Researcher: The target is a vertebrate beta/gamma crystallin Greek key domain-containing protein. Its site mixes greasy side chains with polar groups and exposed strand backbone, so how does a small binder cover the former while finding hydrogen-bond partners for the latter?

The target sequence is: MSRCNSIRVESGAWVLYERPNFMGHQYVLTRGEYPDYQRWMGLNDRLSSCKMVHFVNRGSQYKIQLYEKPDFGGQAFEGSDDCPSLLEKIHWREVNSCKVLDGWWVFYEHPNYRGRQYFLEKGEYPKHGDWGAASPTVQSFRRFTE

The starting 64-residue minibinder is: PLPPGERLGEDTHFARDRDGNPYLIRIPRDPETGTLTFSLRDLPPDATEAEIRAAARELIRETR

Predicted starting complex, target first:
């Protein structure tokens, strides 16, 4: 699938990618209707790969560790809740590595959950490219729940 | 036993997550509007192949 006029999500949560092999802009969708690409926050109507988010452990204890430098270096911050402004919370404008200890999370380039978004599941991300980002800029993040 | 990714007809696939939990996904495209519809059906961990195929037929019928 390469061009998409509209989307309906009947069930599940889905991460849609502009390019094949989970590359390009990412769009995180839950149940609902998305009649045009602006509704899923896309820059255009191209979608070429997708991943399903499988919520298997209901009641997860959401936990993420953010690091100032790549490879889990520098100062660390541990969060368990939504963060509408990284600059206000911990005085950072970027995240260079992170570990998702539990739950599912979305990083955003701008405050208040705006701009390019990047979906993260449990695992380690030694550099920003590991969550699909061309830049380490992260200014908000939040939990992704059903 | 069905392999992960096995196509079960009409844009429907069987898969397992990293913990082995089985599920179905269906992503049909409406030929008139071009709309993609995304559907997920969780399956019991001990679902047999026959049960999985039956669930796939039900999902297809429900989301046509």
């Amino acid at each position: 699938m390469s061009r998409c006029n509209s989307i309906r999500v009947e069930s599940g949560a889905w991460v849609l990618y502009e390019r094949p092999n989970f590359m390009g802009h990412q769009y995180v969708l839950t149940r609902g209707e998305y009649p045009d690409y602006q509704r899923w926050m896309g820059l255009n109507d191209r979608l070429s790969s997708c991943k399903m988010v499988h919520f298997v452990n209901r009641g997860s204890q959401y936990k993420i560790q953010l690091y100032e430098k790549p490879d889990f270096g520098g100062q660390a911050f541990e969060g368990s809740d939504d963060c509408p402004s990284l600059l206000e919370k911990i005085h950072w404008r970027e995240v260079n590595s992170c570990k998702v200890l539990d739950g599912w999370w979305v990083f955003y380039e701008h405050p208040n959950y705006r701009g390019r978004q990047y979906f993260l599941e449990k695992g380690e991300y030694p550099k920003h490219g590991d969550w699909g980002a061309a830049s380490p800029t992260v200014q908000s993040f939040r939990r992704f729940t059903e | 036993p069905l392999p992960p990714g096995e196509r079960l007809g009409e844009d429907t696939h069987f898969a397992r997550d990293r913990d082995g939990n089985p599920y179905l996904i269906r992503i049909p495209r409406d030929p008139e509007t071009g709309t993609l519809t995304f559907s997920l059906r969780d399956l019991p961990p001990d679902a047999t192949e026959a049960e999985i195929r039956a669930a796939a037929r039900e999902l297809i019928r429900e989301t046509r």

Modeller: Every structure and outcome here is a computed prediction, with no binding measurements behind it. Initially, binder Leu36 and Phe38 form backbone hydrogen bonds along the target's Ser6 to Ser11 stretch, and Phe38 lies against target Ile7, Val9, Trp14, Leu16 and Cys50. Each variant is compared with the incumbent, the best design so far.

Researcher: Binder Arg29, in a loop, grazes target Arg3. What does Arg29 to Lys do?

Modeller: The variant ranks higher and becomes the incumbent. Lys29 keeps the positive charge and has no lasting target contact, so the contacts leave the gain unexplained.

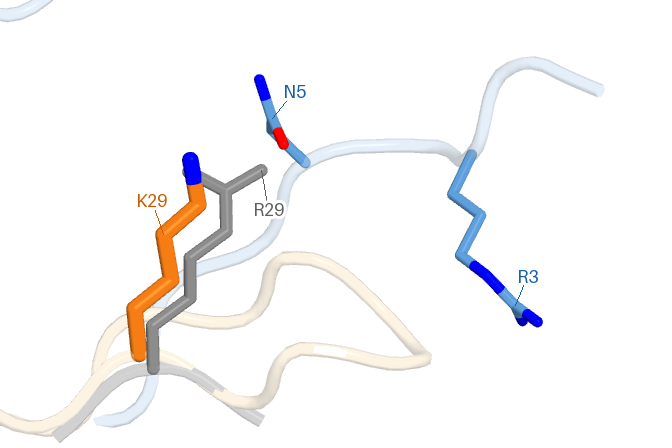
Arg29 to Lys near target Arg3 and Asn5, with the old side chain gray, the new one orange and target residues blue. Dashes in these pictures mark polar contacts in a single prediction; the discussion ignores those that don't recur across predictions.

Researcher: What about Ser39 to Ala with Leu40 to Pro, in the binder's fourth strand? Ser39 skims target Glu10, Ser11 and Trp14, while Leu40 contacts target Gly12 and Met52 and bonds to Ser11 through its backbone.

Modeller: Predicted affinity decreases sharply, and no reliable pose emerges. Proline lacks a backbone NH and may disrupt the strand, though neither mutation is isolated.

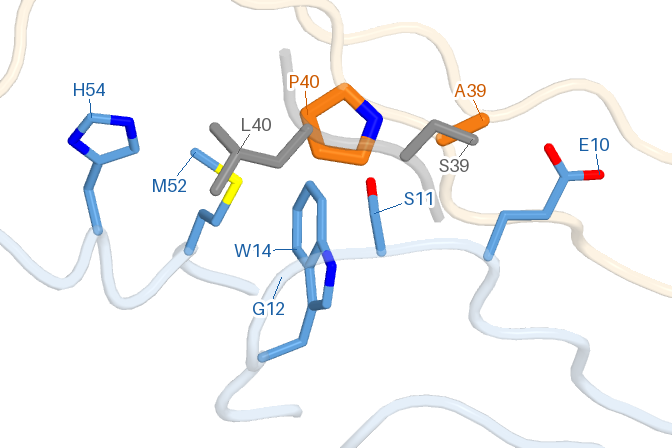
Ser39 to Ala and Leu40 to Pro near target Glu10, Ser11, Gly12, Trp14 and Met52.

Researcher: Leu36, in the third strand, pairs its backbone with target Ser6 and Arg8. And Leu36 to Met?

Modeller: It ranks about the same, so Leu stays. Met keeps those bonds and reaches target Met1 and Cys4, suggesting that backbone pairing matters more here than extra packing.

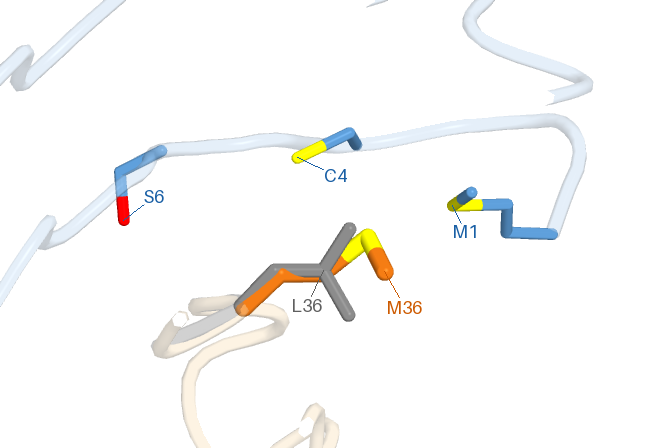
Leu36 to Met beside target Met1, Cys4 and Ser6.

Researcher: Arg18 to Asp reverses a charge in a binder loop that brushes target Lys122. Does that register?

Modeller: Predicted affinity is essentially unchanged, and Arg stays. Asp makes no persistent contact, so it probably gains little from the lysine's opposite charge.

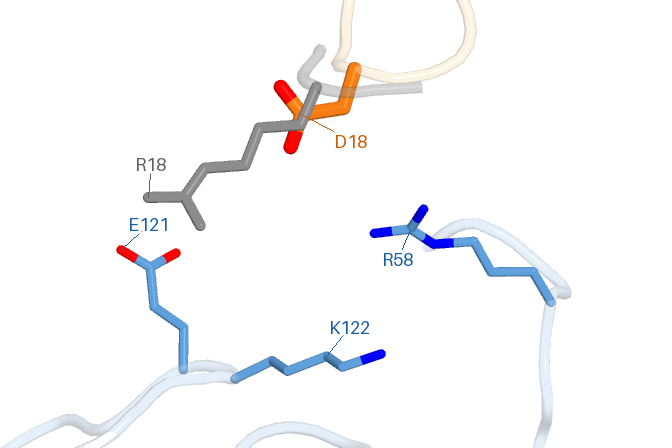
Arg18 to Asp near target Arg58, Glu121 and Lys122.

Researcher: Gly34, in the third strand, lightly touches target Asn5 and Ser6. How does Gly34 to Trp fare?

Modeller: It is a much poorer predicted binder, with no dependable placement. A rigid, bulky indole may fit badly beside these polar residues.

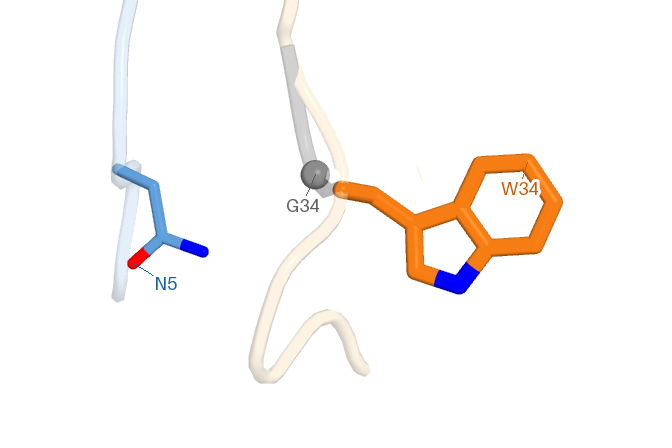
Gly34 to Trp beside target Asn5.

Researcher: Binder Ile27 rests on target Trp14 from a loop. What happens with Ile27 to Leu?

Modeller: The variant ranks lower and its pose is uncertain. The residues are isomers, so the position of the branch may matter in this arrangement.

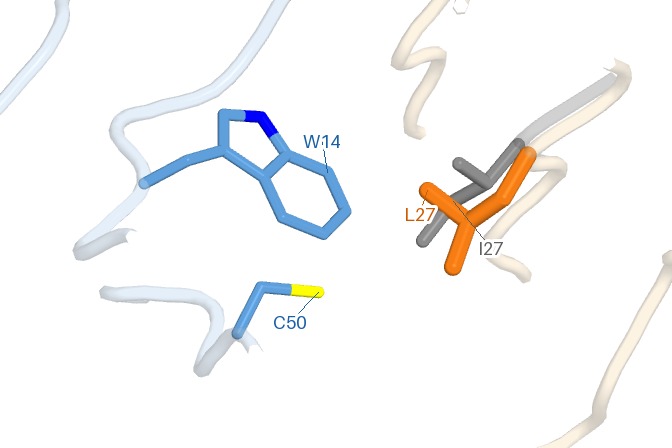
Ile27 to Leu near target Trp14 and Cys50.

Researcher: Then consider Thr37 to Glu, where the binder's threonine lies against target Arg8 and Glu10.

Modeller: That ranks far worse, without a trustworthy pose. Glu could pair with the arginine, but repulsion from target Glu10, or losing threonine's preference for an extended backbone, may outweigh that.

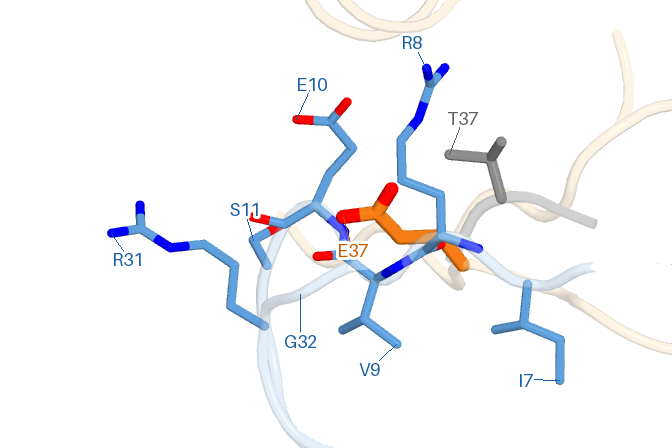
Thr37 to Glu laid onto the earlier design's pose, with target Arg8, Val9 and Glu10 among the residues drawn.

Researcher: How about Asp19 to Ala with Ser39 to His? Asp19 just reaches target Arg58 from a loop, and Ser39 has its light contacts with target Glu10, Ser11 and Trp14.

Modeller: Predicted affinity decreases, and the binder has no well-defined placement. Losing a charge attraction or crowding the strand could be responsible, but the two cannot be separated.

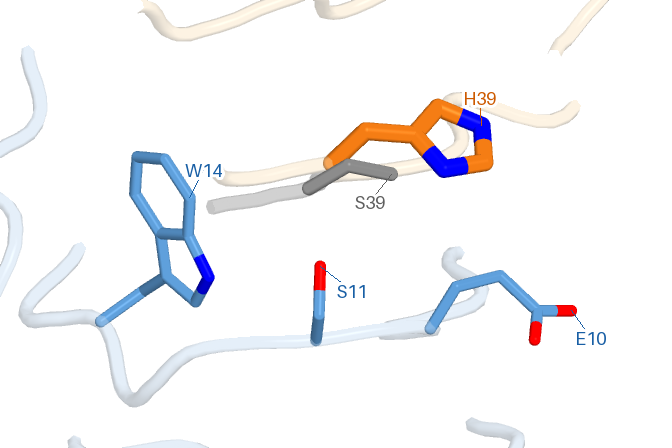
Ser39 to His near target Glu10, Ser11 and Trp14.

Researcher: Binder Glu32 sits in a loop with no regular target partner. What comes of Glu32 to Tyr?

Modeller: The ranking holds about level, and Glu stays. Tyr finds no partner either, which probably explains the tolerance.

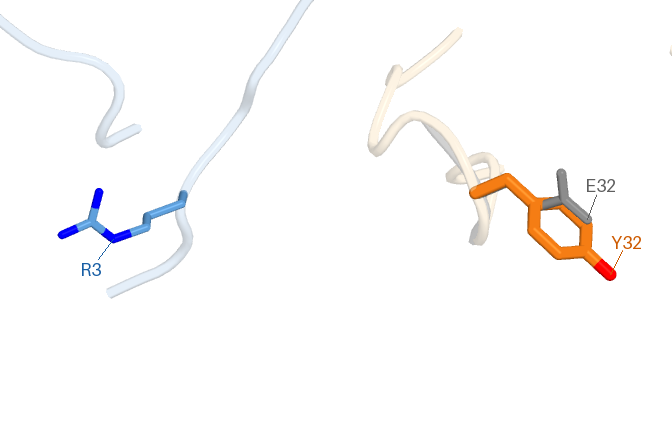
Glu32 to Tyr near target Arg3.

Researcher: And Leu40 to His? The leucine has its backbone bond to target Ser11 and its packing against Gly12 and Met52.

Modeller: This is a better predicted binder, and His40 is carried forward. It preserves those contacts while adding packing and another hydrogen bond with target Ser11. Imidazole offers both a flat face and polar nitrogens, which plausibly suits this mixed patch.

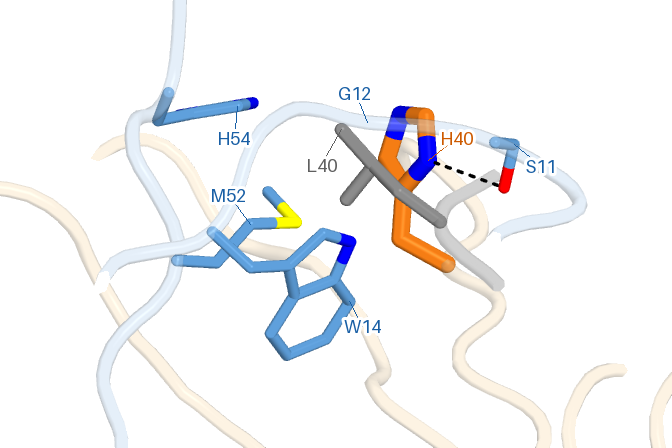
Leu40 to His among target Ser11, Gly12, Trp14, Met52 and His54.

Researcher: What does Gly34 to Arg do to the glycine's faint contact with target Asn5 and Ser6?

Modeller: Predicted affinity increases, giving a new incumbent. Arg34 lies against target Asn5 and pairs backbones with it. Binder Thr33 gains a backbone bond to the same asparagine, though Thr35 loses its packing on target Ile7. The strand pairing seems to lengthen, and a flexible, polar side chain apparently fits where Trp does not.

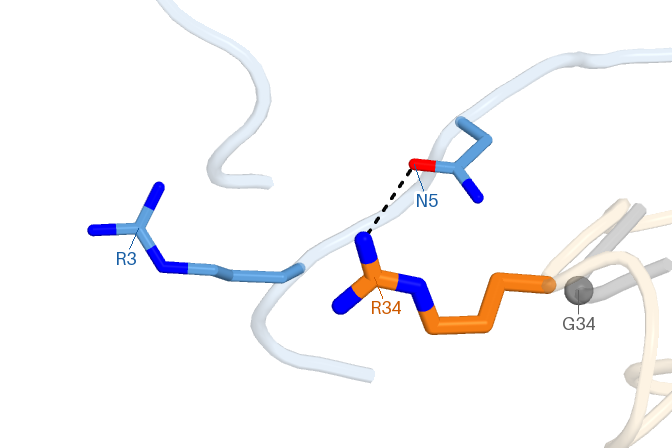
Gly34 to Arg beside target Arg3 and Asn5.

Researcher: Take Ile25 to Leu, Ile27 to Val, Leu36 to Val and Phe38 to Tyr together. Both isoleucines touch target Trp14, and Ile25 also meets Met52. Leu36 contacts target Cys4 alongside its backbone pairing, and Phe38 covers the hydrophobic patch around Trp14.

Modeller: The combination ranks far lower. All four positions keep their partners, and binder Ser39 even gains a hydrogen bond to target Glu10, so the contacts do not account for it. Burying the tyrosine hydroxyl might be costly, but no single mutation can be blamed.

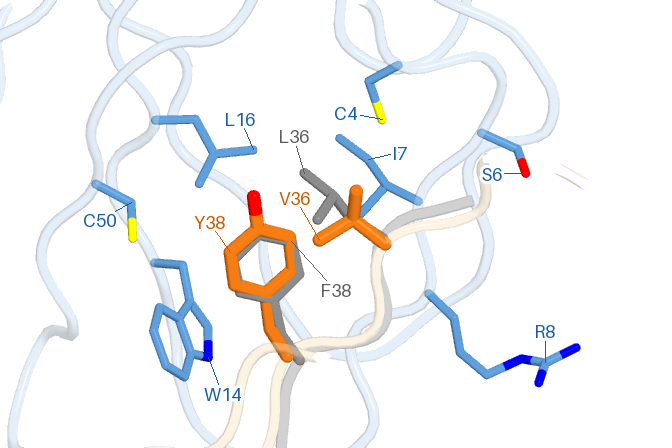
Phe38 to Tyr and Leu36 to Val near target Cys4, Ser6, Ile7, Arg8, Trp14, Leu16 and Cys50.

Researcher: With His40 and Arg34 now present, Ile27 still rests on target Trp14. How does Ile27 to Leu do here?

Modeller: It again ranks worse. This time Leu has a defined position against Trp14, so the partner is retained, but perhaps with a less snug fit.

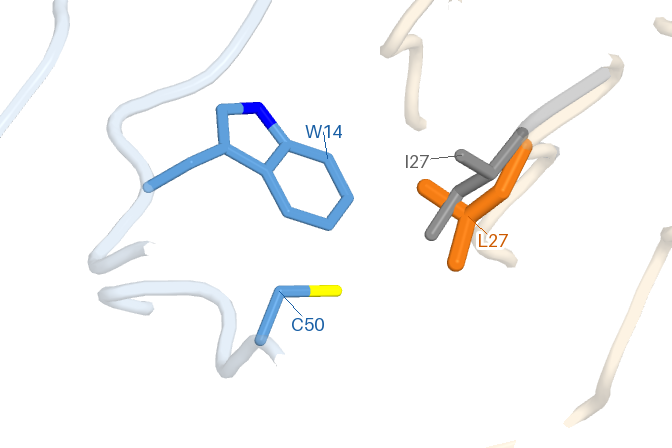
Ile27 to Leu with target Trp14 and Cys50.

Researcher: What about Pro1 to Met, Ile25 to Ser, Ile27 to Leu and Phe38 to Pro? Pro1 has no stable contact. Ile25 touches target Trp14 and Met52, Ile27 touches Trp14, and Phe38 combines its hydrophobic packing with backbone bonds to target Arg8, Glu10 and Ser11.

Modeller: The variant ranks higher, and all four mutations enter the incumbent. The pose shifts. Binder Ser25 hydrogen-bonds to the backbone of target Cys50, and Leu27 settles against target Leu16 and the Leu47 to Cys50 stretch. Pro38 gives up the backbone bonds but still covers target Trp14, Leu16 and Cys50. Binder Met1 stays free.

Elsewhere, binder Gly5 bonds to target Asn21, and binder Arg7 and His13 meet target Pro20. Binder Asp17 loses its bond to target His54, Tyr23 its packing there, and Thr33 its bond to target Asn5. Leu27 ranks lower on its own, so its acceptance probably depends on the new pose, and the credit belongs to the group.

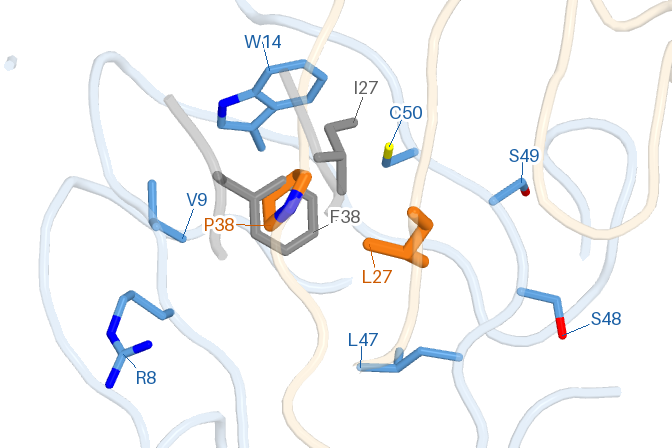
Phe38 to Pro and Ile27 to Leu near target Val9, Trp14, Leu47, Ser48, Ser49 and Cys50.

Researcher: Now take His13 to Gly, Tyr23 to Phe, Leu27 to Phe and Arg34 to Glu. His13 touches target Pro20, Phe22 and Ser49 and bonds to the Asn21 backbone. Tyr23 contacts target Met52 and bonds to its backbone, Leu27 occupies its new patch, and Arg34 packs and bonds with target Asn5.

Modeller: Predicted affinity decreases steeply, leaving no credible pose. The set removes an imidazole and a hydroxyl, enlarges a packed side chain and reverses a charge. Any of these could contribute.

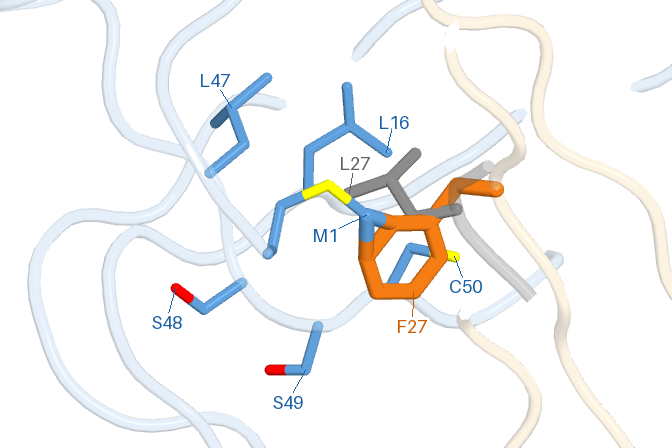
Leu27 to Phe near target Leu16, Leu47, Ser48, Ser49 and Cys50.

Researcher: And Arg34 to Trp alone, replacing the residue that lies against target Asn5 and hydrogen-bonds to it?

Modeller: It ranks far worse and cannot be placed reliably. Trp fares badly here in both backgrounds, consistent with a position that prefers a flexible polar chain to a broad ring.

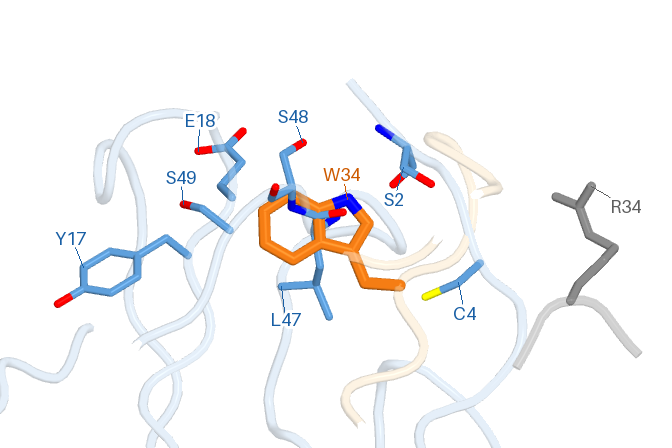
Arg34 to Trp laid onto the earlier design's pose, near target Ser2, Cys4, Leu47, Ser48 and Ser49.

Researcher: Arg26, in the binder's second strand, makes only glancing contact with target Cys50. What about Arg26 to Lys?

Modeller: The result is a far poorer predicted binder with an unresolved pose. So faint a contact does not explain this; the arginine may support the binder's own fold.

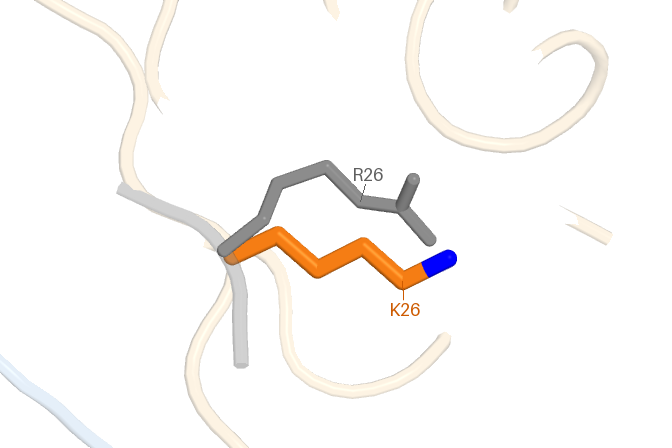
Arg26 to Lys laid onto the earlier design's pose, with no target residue close enough to be drawn.

Researcher: Binder Arg18 now leans on target Trp104, while binder Asn21 has no consistent partner. How do Arg18 to Gln and Asn21 to Arg fare?

Modeller: Together they rank better, and both are kept. Gln18 hydrogen-bonds to target Trp104 and packs against it and Glu121, while Arg21 grazes target His54. Binder Asp17 regains its bond to His54, and Lys29 gains one to target Asn5. These added polar contacts may explain the rise, though neither mutation is tested alone.

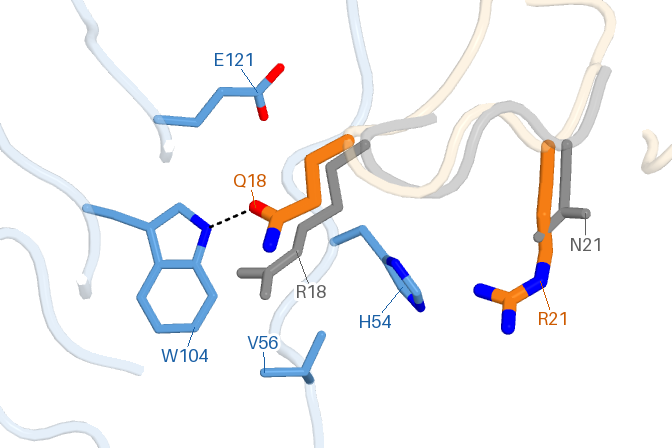
Arg18 to Gln and Asn21 to Arg near target His54, Val56, Trp104 and Glu121.

Researcher: What of His13 to Ala with Pro28 to Ala? His13 still contacts target Pro20, Asn21, Phe22 and Ser49, while Pro28 has no steady partner.

Modeller: Predicted affinity decreases. Ala13 only skims target Phe22, and the bonds from binder Gly5 to target Asn21 and binder Asp17 to target His54 disappear. Binder Tyr23 and Pro38 gain packing on target His54 and Val9, respectively. Losing the imidazole is a plausible cause, but a loop loosened by Ala28 could contribute.

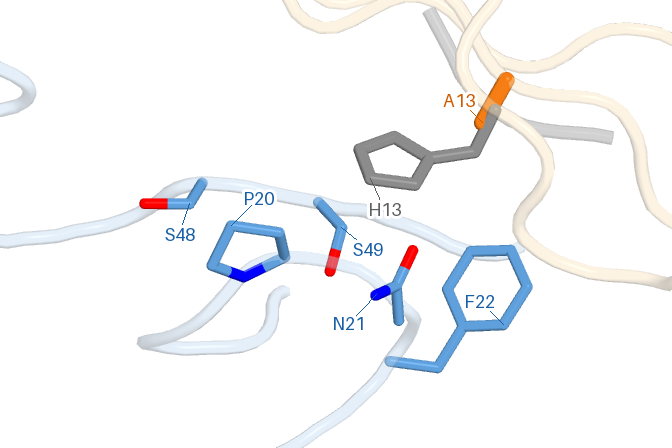
His13 to Ala near target Pro20, Asn21, Phe22, Ser48 and Ser49.

Researcher: Which design comes out best overall?

Modeller: The incumbent carrying Met1, Gln18, Arg21, Ser25, Leu27, Lys29, Arg34, Pro38 and His40. It ranks far higher than the start, and its interface is predicted with confidence.

Its sequence is: MLPPGERLGEDTHFARDQDGRPYLSRLPKDPETRTLTPSHRDLPPDATEAEIRAAARELIRETR

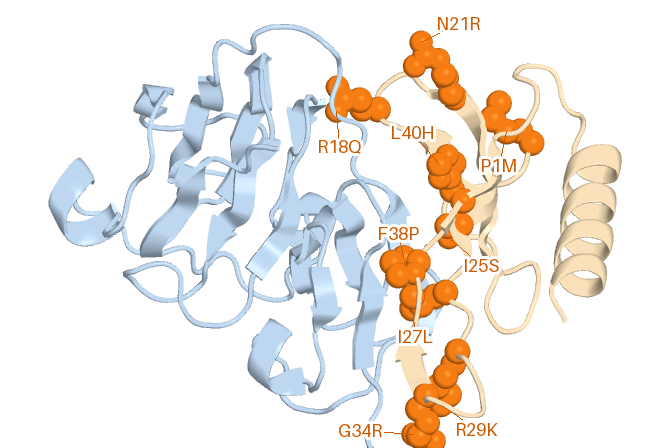
The whole final complex, with the target pale blue, the binder pale orange and side chains that differ from the start as orange spheres.

Researcher: So what does this target want from a binder?

Modeller: The predictions favor backbone pairing with target Ser6 and Arg8 through binder positions 34 and 36, with a flexible polar Arg34 against target Asn5. In the final pose, compact hydrophobic Leu27 and Pro38 cover target Leu16, Leu47, Trp14 and Cys50 between them, while His40 meets Trp14 and Met52. Hydrogen-bonding side chains surround this core: binder His13, Tyr23 and Ser25 reach the backbone of target Asn21, Met52 and Cys50, respectively, and binder Asp17 and Gln18 engage target His54 and Trp104.

They disfavor Trp at binder position 34, Glu at 37 and Lys at 26, and, less certainly, Pro at 40 or trimming His13. Even conservative swaps need checking in context, since the side chain favored at position 27 appears to depend on the pose.